# Antibody mutations against a bacterial cold shock protein

The target was a bacterial cold shock protein of the CspA family.

Target sequence: MVKGSVKNWNADRGYGFIISDEGDDIFVNANDLHISLQKRGLREGDRVKFDIKTDMKGDRAVNVRLDV

Starting antibody Fv, numbered sequentially along each chain: VH: QVQLQQSGPELVRPGVSVKISCKGSGYTFTNYQMHWVKQSHAKSLEWIGVFFPASGQSNYNQKFKGRATMTVDKSSSTAYMELARLTSEDSAIYYCARAPDSPLSPLIFDYWGQGTSVTVSS VL: DIVLTQSPASLAVSLGQRATISCRASESLLFDTTNDLNWFQQKPGQPPKLLISAASDLESGVPARFIGSGSGTDFSLNIHPVEEDDTAMYFCQQVLDTPLTFGGGTKLEIK

Backbone model:
């Protein structure tokens, strides 16, 4: 489980990037938000917590939730 | 008083569709997700999917995708689930259940409909 | 899909004694500090009723004799003292990832 801040979010296209607390840029897709967050989506500057999934295209944030 | 009232029992032949309704009352309909759950017998609960009345988005269990269709009518606070191409394996009780549609709330099914019995007779 | 395995499939417990129902997840349900596991009670002819959320958080109106515990992959529901009204099916549910999944159920009878 990793924490970070939303760097940018494109609501129309359903993707964005998170800056992890360790400084990494992590891709996030709307489909990888936890079901509790899907109505709200993400906004620039949101504090978030998530897991990282690695595949052939690199790392992405999964099960993304607000860190409150 | 929160209530989810489902449509009555269905007895149908194989190959047809059934459309079940779930009318919500006593709460702000668009503040809650609507989930659908199948119970084939006392010990078998399967999640069909969720509909988000506020956004119109949905998420289906892949097992039911292509056969199940979830919709809502916001003006009547009513959710619908239609299941197509029924077989005897679809004989079950179908429940609607709500969950808070808030990122700060736990994902819980706090109120359920009474269930709709569907019997597929050959 | 996350598989939840409940045990036992059924049990009979004397009035006033302890009933223990187990739920094991195929992967950890712990996310941050929260376990995404719920417990439901279902009496014959009724829909499920939420008892416990987040593995251990008792829902409003549910008696304190229902105690949820565990973390990660191993969870339990303890009922003590068992009362006549507790005759029901009990299900765990995970809400970590879609599809949401339920345990196979445990039938509790009071002997």
């Amino acid at each position: 489980m990793v924490k970070g801040s939303v760097k940018n979010w494109n609501a129309d296209r359903g993707y964005g990037f998170i800056i992890s607390d360790e400084g990494d840029d992590i891709f996030v897709n709307a489909n990888d938000l936890h079901i509790s967050l899907q109505k709200r989506g993400l906004r620039e500057g949101d504090r978030v917590k998530f897991d990282i999934k690695t595949d052939m295209k690199g790392d992405r944030a999964v099960n993304v939730r607000l860190d409150v | 008083q929160v209530q989810l009232q489902q449509s009555g029992p269905e007895l149908v032949r194989p190959g047809v569709s059934v459309k079940i309704s779930c009318k919500g009352s006593g709460y702000t309909f668009t503040n809650y997700q609507m989930h659908w759950v199948k119970q084939s017998h006392a010990k078998s609960l399967e999640w069909i999917g969720v509909f988000f009345p506020a956004s119109g988005q949905s998420n289906y269990n892949q097992k039911f995708k292509g056969r199940a269709t979830m919709t809502v009518d916001k003006s009547s606070s009513t959710a619908y689930m239609e299941l197509a191409r029924l077989t005897s394996e679809d004989s079950a009780i179908y429940y609607c259940a709500r969950a808070p549609d808030s990122p700060l709330s736990p994902l819980i099914f706090d109120y359920w409909g009474q269930g709709t019995s569907v019997t597929v007779s050959s | 899909d996350i598989v939840l395995t409940q045990s036992p499939a059924s049990l009979a417990v004397s009035l006033g004694q302890r009933a223990t129902i187990s739920c094991r997840a195929s992967e950890s349900l712990l996310f941050d500090t929260t376990n995404d596991l719920n417990w439901f009670q279902q009496k014959p002819g009724q829909p499920p009723k939420l008892l416990i959320s987040a593995a251990s958080d008792l829902e409003s109106g549910v008696p304190a004799r229902f105690i949820g515990s565990g973390s990660g992959t191993d969870f339990s529901l303890n009922i003590h003292p068992v009362e006549e009204d507790d005759t029901a099916m009990y299900f765990c549910q995970q809400v970590l990832d879609t599809p949401l999944t339920f345990g196979g159920g445990t039938k509790l009878e009071i002997k």

All structures and changes in binding described here were computed, not measured.

## 1. Light-chain D32W

With D32W in light-chain CDR-L1, the candidate was predicted to bind more weakly than the starting design, which remained the reference. A small acid became a bulky aromatic, but neither antibody could be placed reliably on the target, so contacts could not explain the loss.

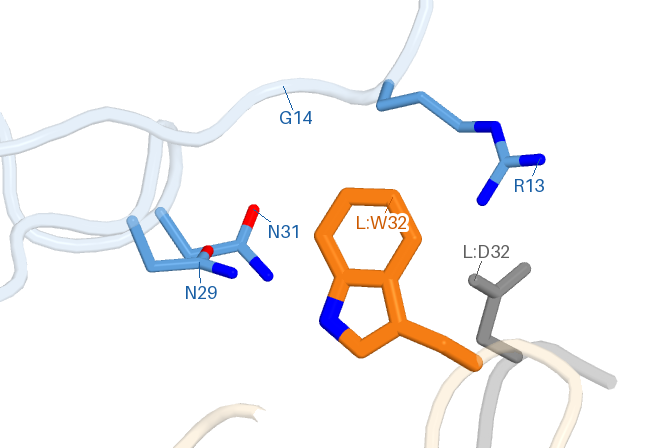
Light-chain D32W, with the old binder laid onto the new pose, the old side chain gray, the new one orange, and target Arg13, Gly14, Asn29 and Asn31 blue. The close-ups each come from a single predicted structure, whose polar contacts are dashed; a bond that most other predictions lack is treated as absent in the text.

## 2. Heavy-chain F52Y

The heavy-chain mutation F52Y, in CDR-H2, left predicted binding about the same and was not kept. It added only a hydroxyl to the ring, and the binding mode stayed uncertain.

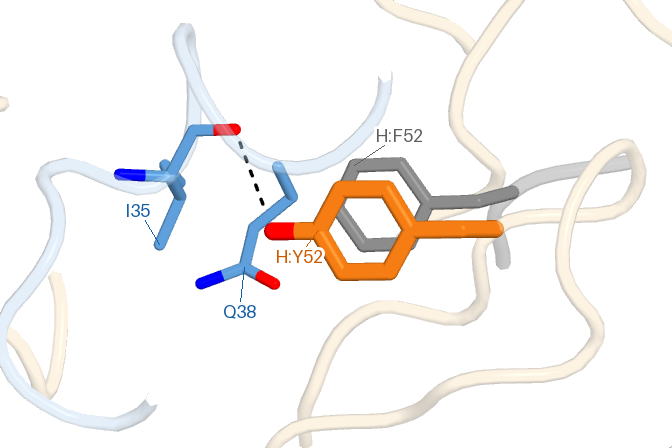
Heavy-chain F52Y with target Ile35 and Gln38.

## 3. Heavy-chain L104V

A candidate carrying L104V in heavy-chain CDR-H3 was predicted to bind more weakly, so leucine stayed. The shorter valine may have offered less hydrophobic surface, although there was no dependable pose to support that inference.

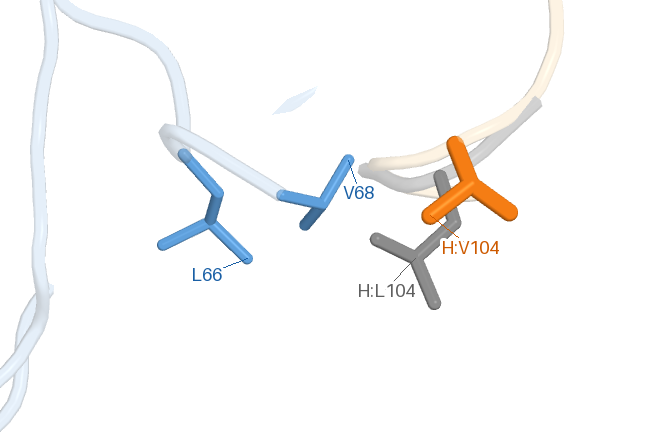
Heavy-chain L104V with target Leu66 and Val68.

## 4. Light-chain L96V

With L96V in light-chain CDR-L3, the antibody was predicted to bind more weakly, and the reference stood. The side chain became shorter while staying hydrophobic, but its partners were uncertain before and after.

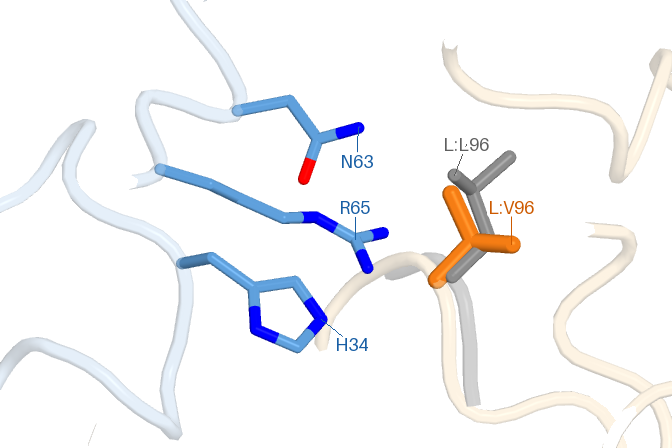
Light-chain L96V with target His34, Asn63 and Arg65.

## 5. Light-chain D32Q

The light-chain D32Q candidate was predicted to bind more weakly and was set aside. Both replacements at this CDR-L1 position removed a negative charge, suggesting that the acid mattered, though no trustworthy pose showed why.

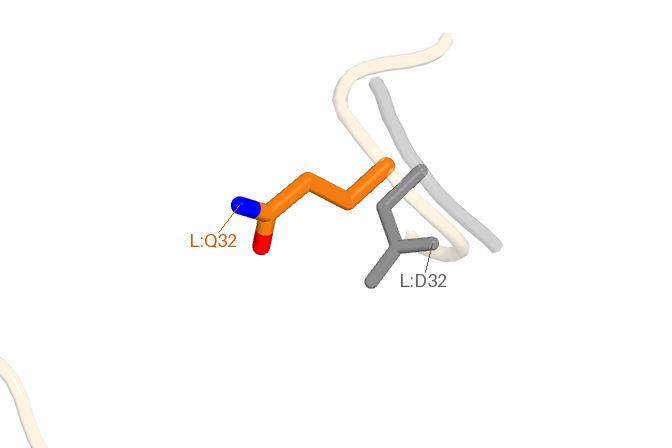
Light-chain D32Q, with the old binder laid onto the new pose and no target residue near enough to draw.

## 6. Light-chain D36W

Introducing D36W into light-chain CDR-L1 gave a candidate predicted to bind more weakly, so aspartate was retained. Either lost charge or added bulk could have been responsible, since the antibody's placement remained unresolved.

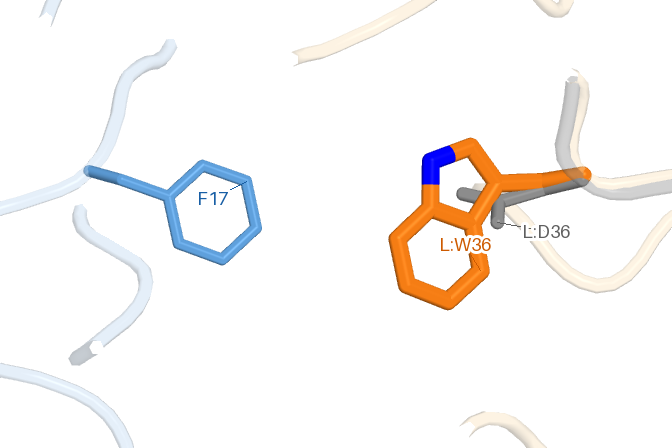
Light-chain D36W with target Phe17, the old binder laid onto the new pose.

## 7. Light-chain L96R

With L96R in light-chain CDR-L3, the candidate was predicted to bind more tightly and became the reference. A credible pose emerged where there had been none. Light-chain Arg96 formed a salt bridge with target Asp51, and its backbone hydrogen-bonded to target Asn63.

Arginine carries a positive charge on a long side chain, whereas neither leucine nor valine can pair with an acid. That pairing plausibly helped settle the antibody on this surface.

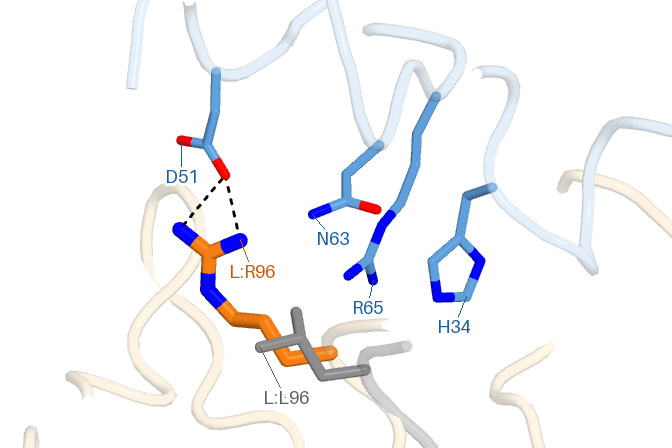
Light-chain L96R with target His34, Asp51, Asn63 and Arg65.

## 8. Heavy-chain L107Y

The candidate with L107Y in heavy-chain CDR-H3 was predicted to bind far more weakly and was dropped. Heavy-chain Leu107 had rested against target His34 and Ile35, at the start of a helix. With tyrosine, the complex could no longer be modelled reliably, perhaps because a long, rigid ring with a polar tip did not fit the same space.

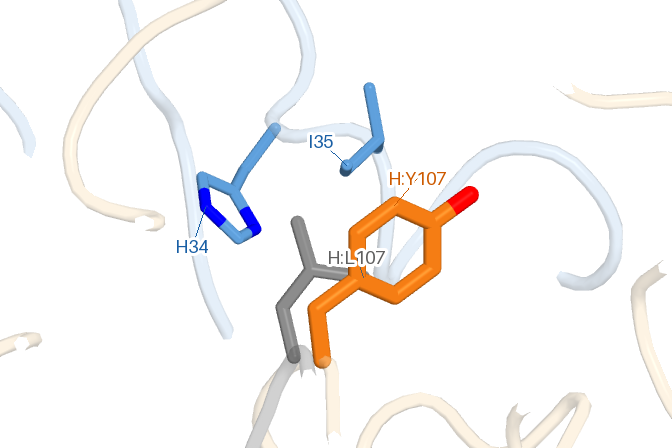
Heavy-chain L107Y with target His34 and Ile35.

## 9. Heavy-chain D101Y

With D101Y in heavy-chain CDR-H3, the antibody was predicted to bind far more weakly, leaving the reference unchanged. Heavy-chain Asp101 had lain against Lys39 in the target's helix, and replacing it left the pose uncertain. A small acid probably suited that positively charged neighbour much better than a large neutral ring.

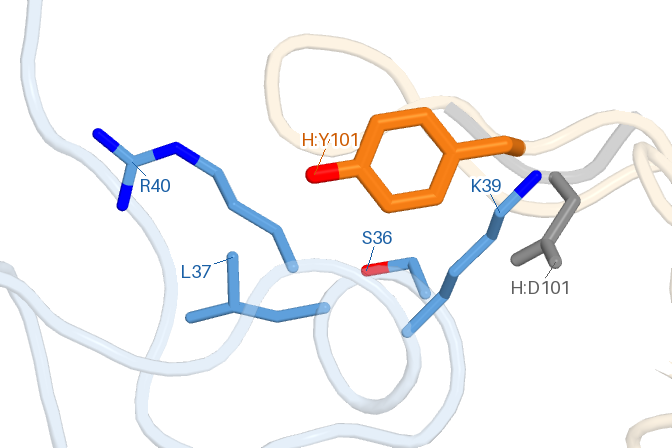
Heavy-chain D101Y with target Ser36, Leu37, Lys39 and Arg40.

## 10. Light-chain T98Y

The light-chain CDR-L3 mutation T98Y produced a candidate predicted to bind far more weakly, and it was discarded. Light-chain Thr98 had sat against target Ile35, whereas the tyrosine version had no well-defined placement. As with heavy-chain L107Y, crowding around Ile35 was a likely cause.

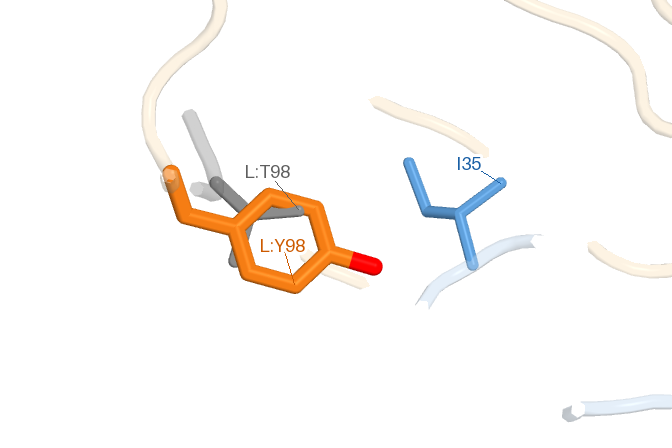
Light-chain T98Y with target Ile35.

## 11. Heavy-chain Q57N

With Q57N in heavy-chain CDR-H2, the candidate was predicted to bind about as tightly as the reference and was not adopted. Heavy-chain Gln57 had only grazed target Gln38, and the shorter asparagine made no consistent contact. That marginal touch apparently contributed little.

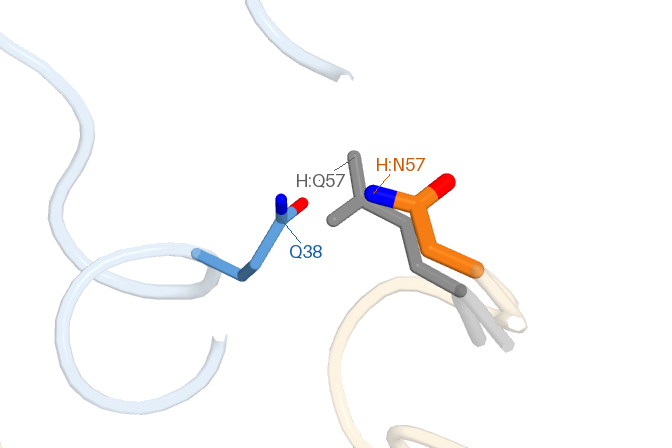
Heavy-chain Q57N with target Gln38.

## 12. Light-chain F31Q

Predicted binding was essentially unchanged by F31Q in light-chain CDR-L1, and phenylalanine stayed. Light-chain Phe31 had covered target Met1, Lys49, Phe50, Asp51 and Arg65, a patch built partly from a strand. Glutamine merely brushed target Lys57, with the antibody in a different pose.

The contacts did not explain why losing so much packing cost nothing evident. Because the binding mode shifted, the result did not show that the ring was dispensable in the reference pose.

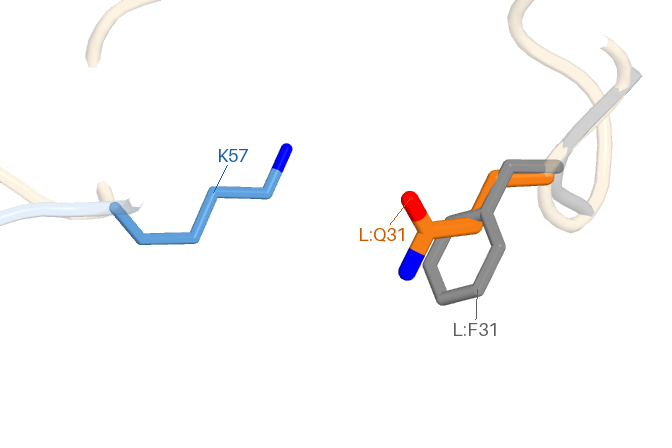
Light-chain F31Q with target Lys57, the old binder laid onto the new pose.

## 13. Light-chain V95I

The candidate with V95I in light-chain CDR-L3 was predicted to bind more tightly and became the reference, retaining light-chain L96R. Valine and isoleucine both hydrogen-bonded through their backbone to target His34, so direct contacts did not account for the gain. The extra carbon may have improved packing within the antibody and steadied the loop.

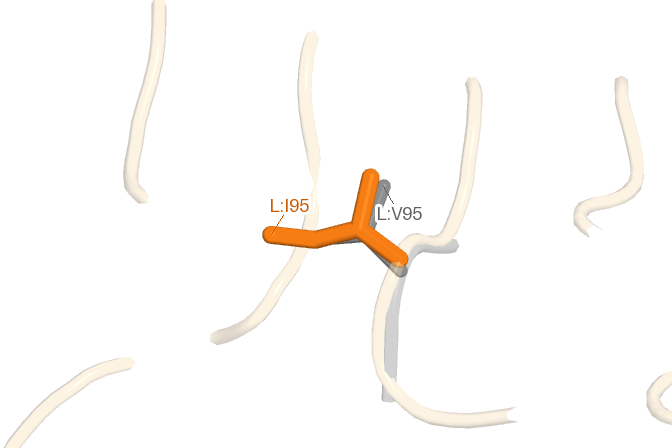
Light-chain V95I, with no target residue near enough to draw.

## 14. Heavy-chain A54Y

With A54Y in heavy-chain CDR-H2, the antibody was predicted to bind more weakly, so alanine remained. Both side chains leaned on target Lys39, leaving no obvious explanation in the contacts. The ring gained no new partner and may have been awkward to accommodate beside the helix.

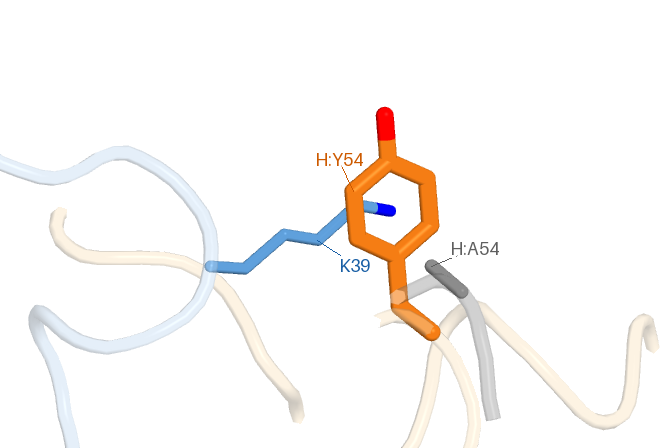
Heavy-chain A54Y with target Lys39.

## 15. Heavy-chain S55N

The candidate carrying S55N in heavy-chain CDR-H2 was predicted to bind far more tightly and became the reference. Serine had made no lasting target contact, and asparagine only skimmed target Lys39.

The larger changes lay nearby. Target Gln38 gained hydrogen bonds with heavy-chain Asn59 and the backbone of heavy-chain Ser58. Target Lys39 gained one with the backbone of heavy-chain Asp101, while losing its packing against heavy-chain Ala54. Asparagine therefore seemed to act indirectly, favoring a loop arrangement that better satisfied these polar side chains.

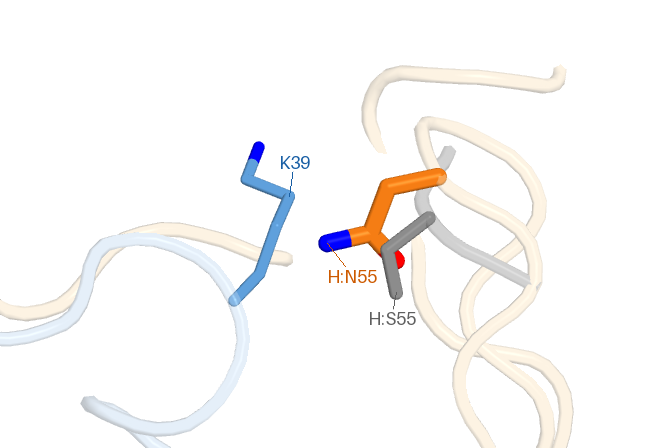
Heavy-chain S55N with target Lys39.

## 16. Heavy-chain N55Q

With N55Q at the same heavy-chain position, the candidate was predicted to bind more weakly, and asparagine was kept. The longer glutamine made more direct contact, lying against target Lys39 and hydrogen-bonding to its backbone. Heavy-chain Ala54 also regained its contact with that lysine.

However, the hydrogen bonds from heavy-chain Ser58, Asn59 and Asp101 disappeared. This reversal suggested that the surrounding network was worth more than the contacts of the mutated residue itself.

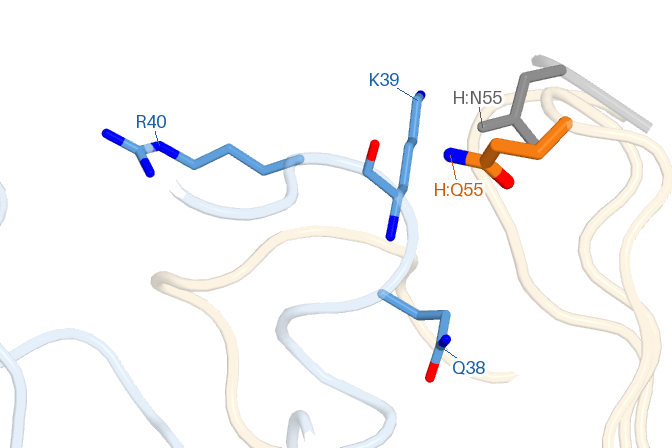
Heavy-chain N55Q with target Gln38, Lys39 and Arg40.

## The final design

The best design combined light-chain L96R and V95I with heavy-chain S55N. It was predicted to bind far more tightly than the start, with moderate confidence in the modelled interface.

Final sequence: VH: QVQLQQSGPELVRPGVSVKISCKGSGYTFTNYQMHWVKQSHAKSLEWIGVFFPANGQSNYNQKFKGRATMTVDKSSSTAYMELARLTSEDSAIYYCARAPDSPLSPLIFDYWGQGTSVTVSS VL: DIVLTQSPASLAVSLGQRATISCRASESLLFDTTNDLNWFQQKPGQPPKLLISAASDLESGVPARFIGSGSGTDFSLNIHPVEEDDTAMYFCQQIRDTPLTFGGGTKLEIK

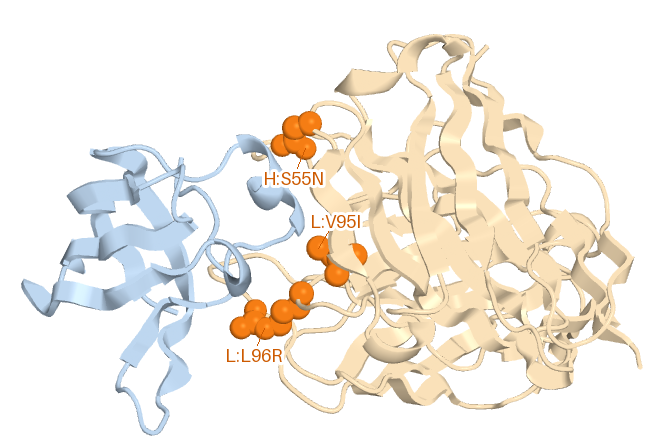
The final complex, with the target pale blue, the binder pale orange and the side chains that differ from the start as orange spheres.

## What the predictions favored

Along the target's helix, the predictions favored compact packing and well-placed polar groups. Target Ile35 was surrounded by heavy-chain Leu107 and light-chain Thr98 and Leu100, while heavy-chain Gln33 hydrogen-bonded to its backbone. Target Gln38 and Lys39 met the ring of heavy-chain Phe52 and the hydrogen-bond network that accompanied heavy-chain Asn55. Heavy-chain Asp101 also formed a salt bridge with that lysine. Nearby, heavy-chain Pro103 and Leu104 supplied nonpolar contact, reaching target Leu66 and Val68 respectively.

On the target's strands and adjoining loop, the predictions favored complementary charges. Light-chain Arg96 paired with target Asp51, light-chain Asp32 with target Lys3 and Lys49, and light-chain Asp36 with target Arg65. These pairings offered a plausible reason why replacing either acid had fared poorly. The match was imperfect, since light-chain Arg96 also lay near target Arg65, and light-chain Asp32 near target Asp67. Light-chain Phe31 covered this region without being shown to be essential, and isoleucine was preferred to valine at light-chain position 95.

The predictions argued against neutralizing the interface aspartates, shortening heavy-chain Leu104, adding bulky aromatics beside target Ile35 or Lys39, and gaining a direct contact at heavy-chain position 55 at the expense of the hydrogen bonds around it.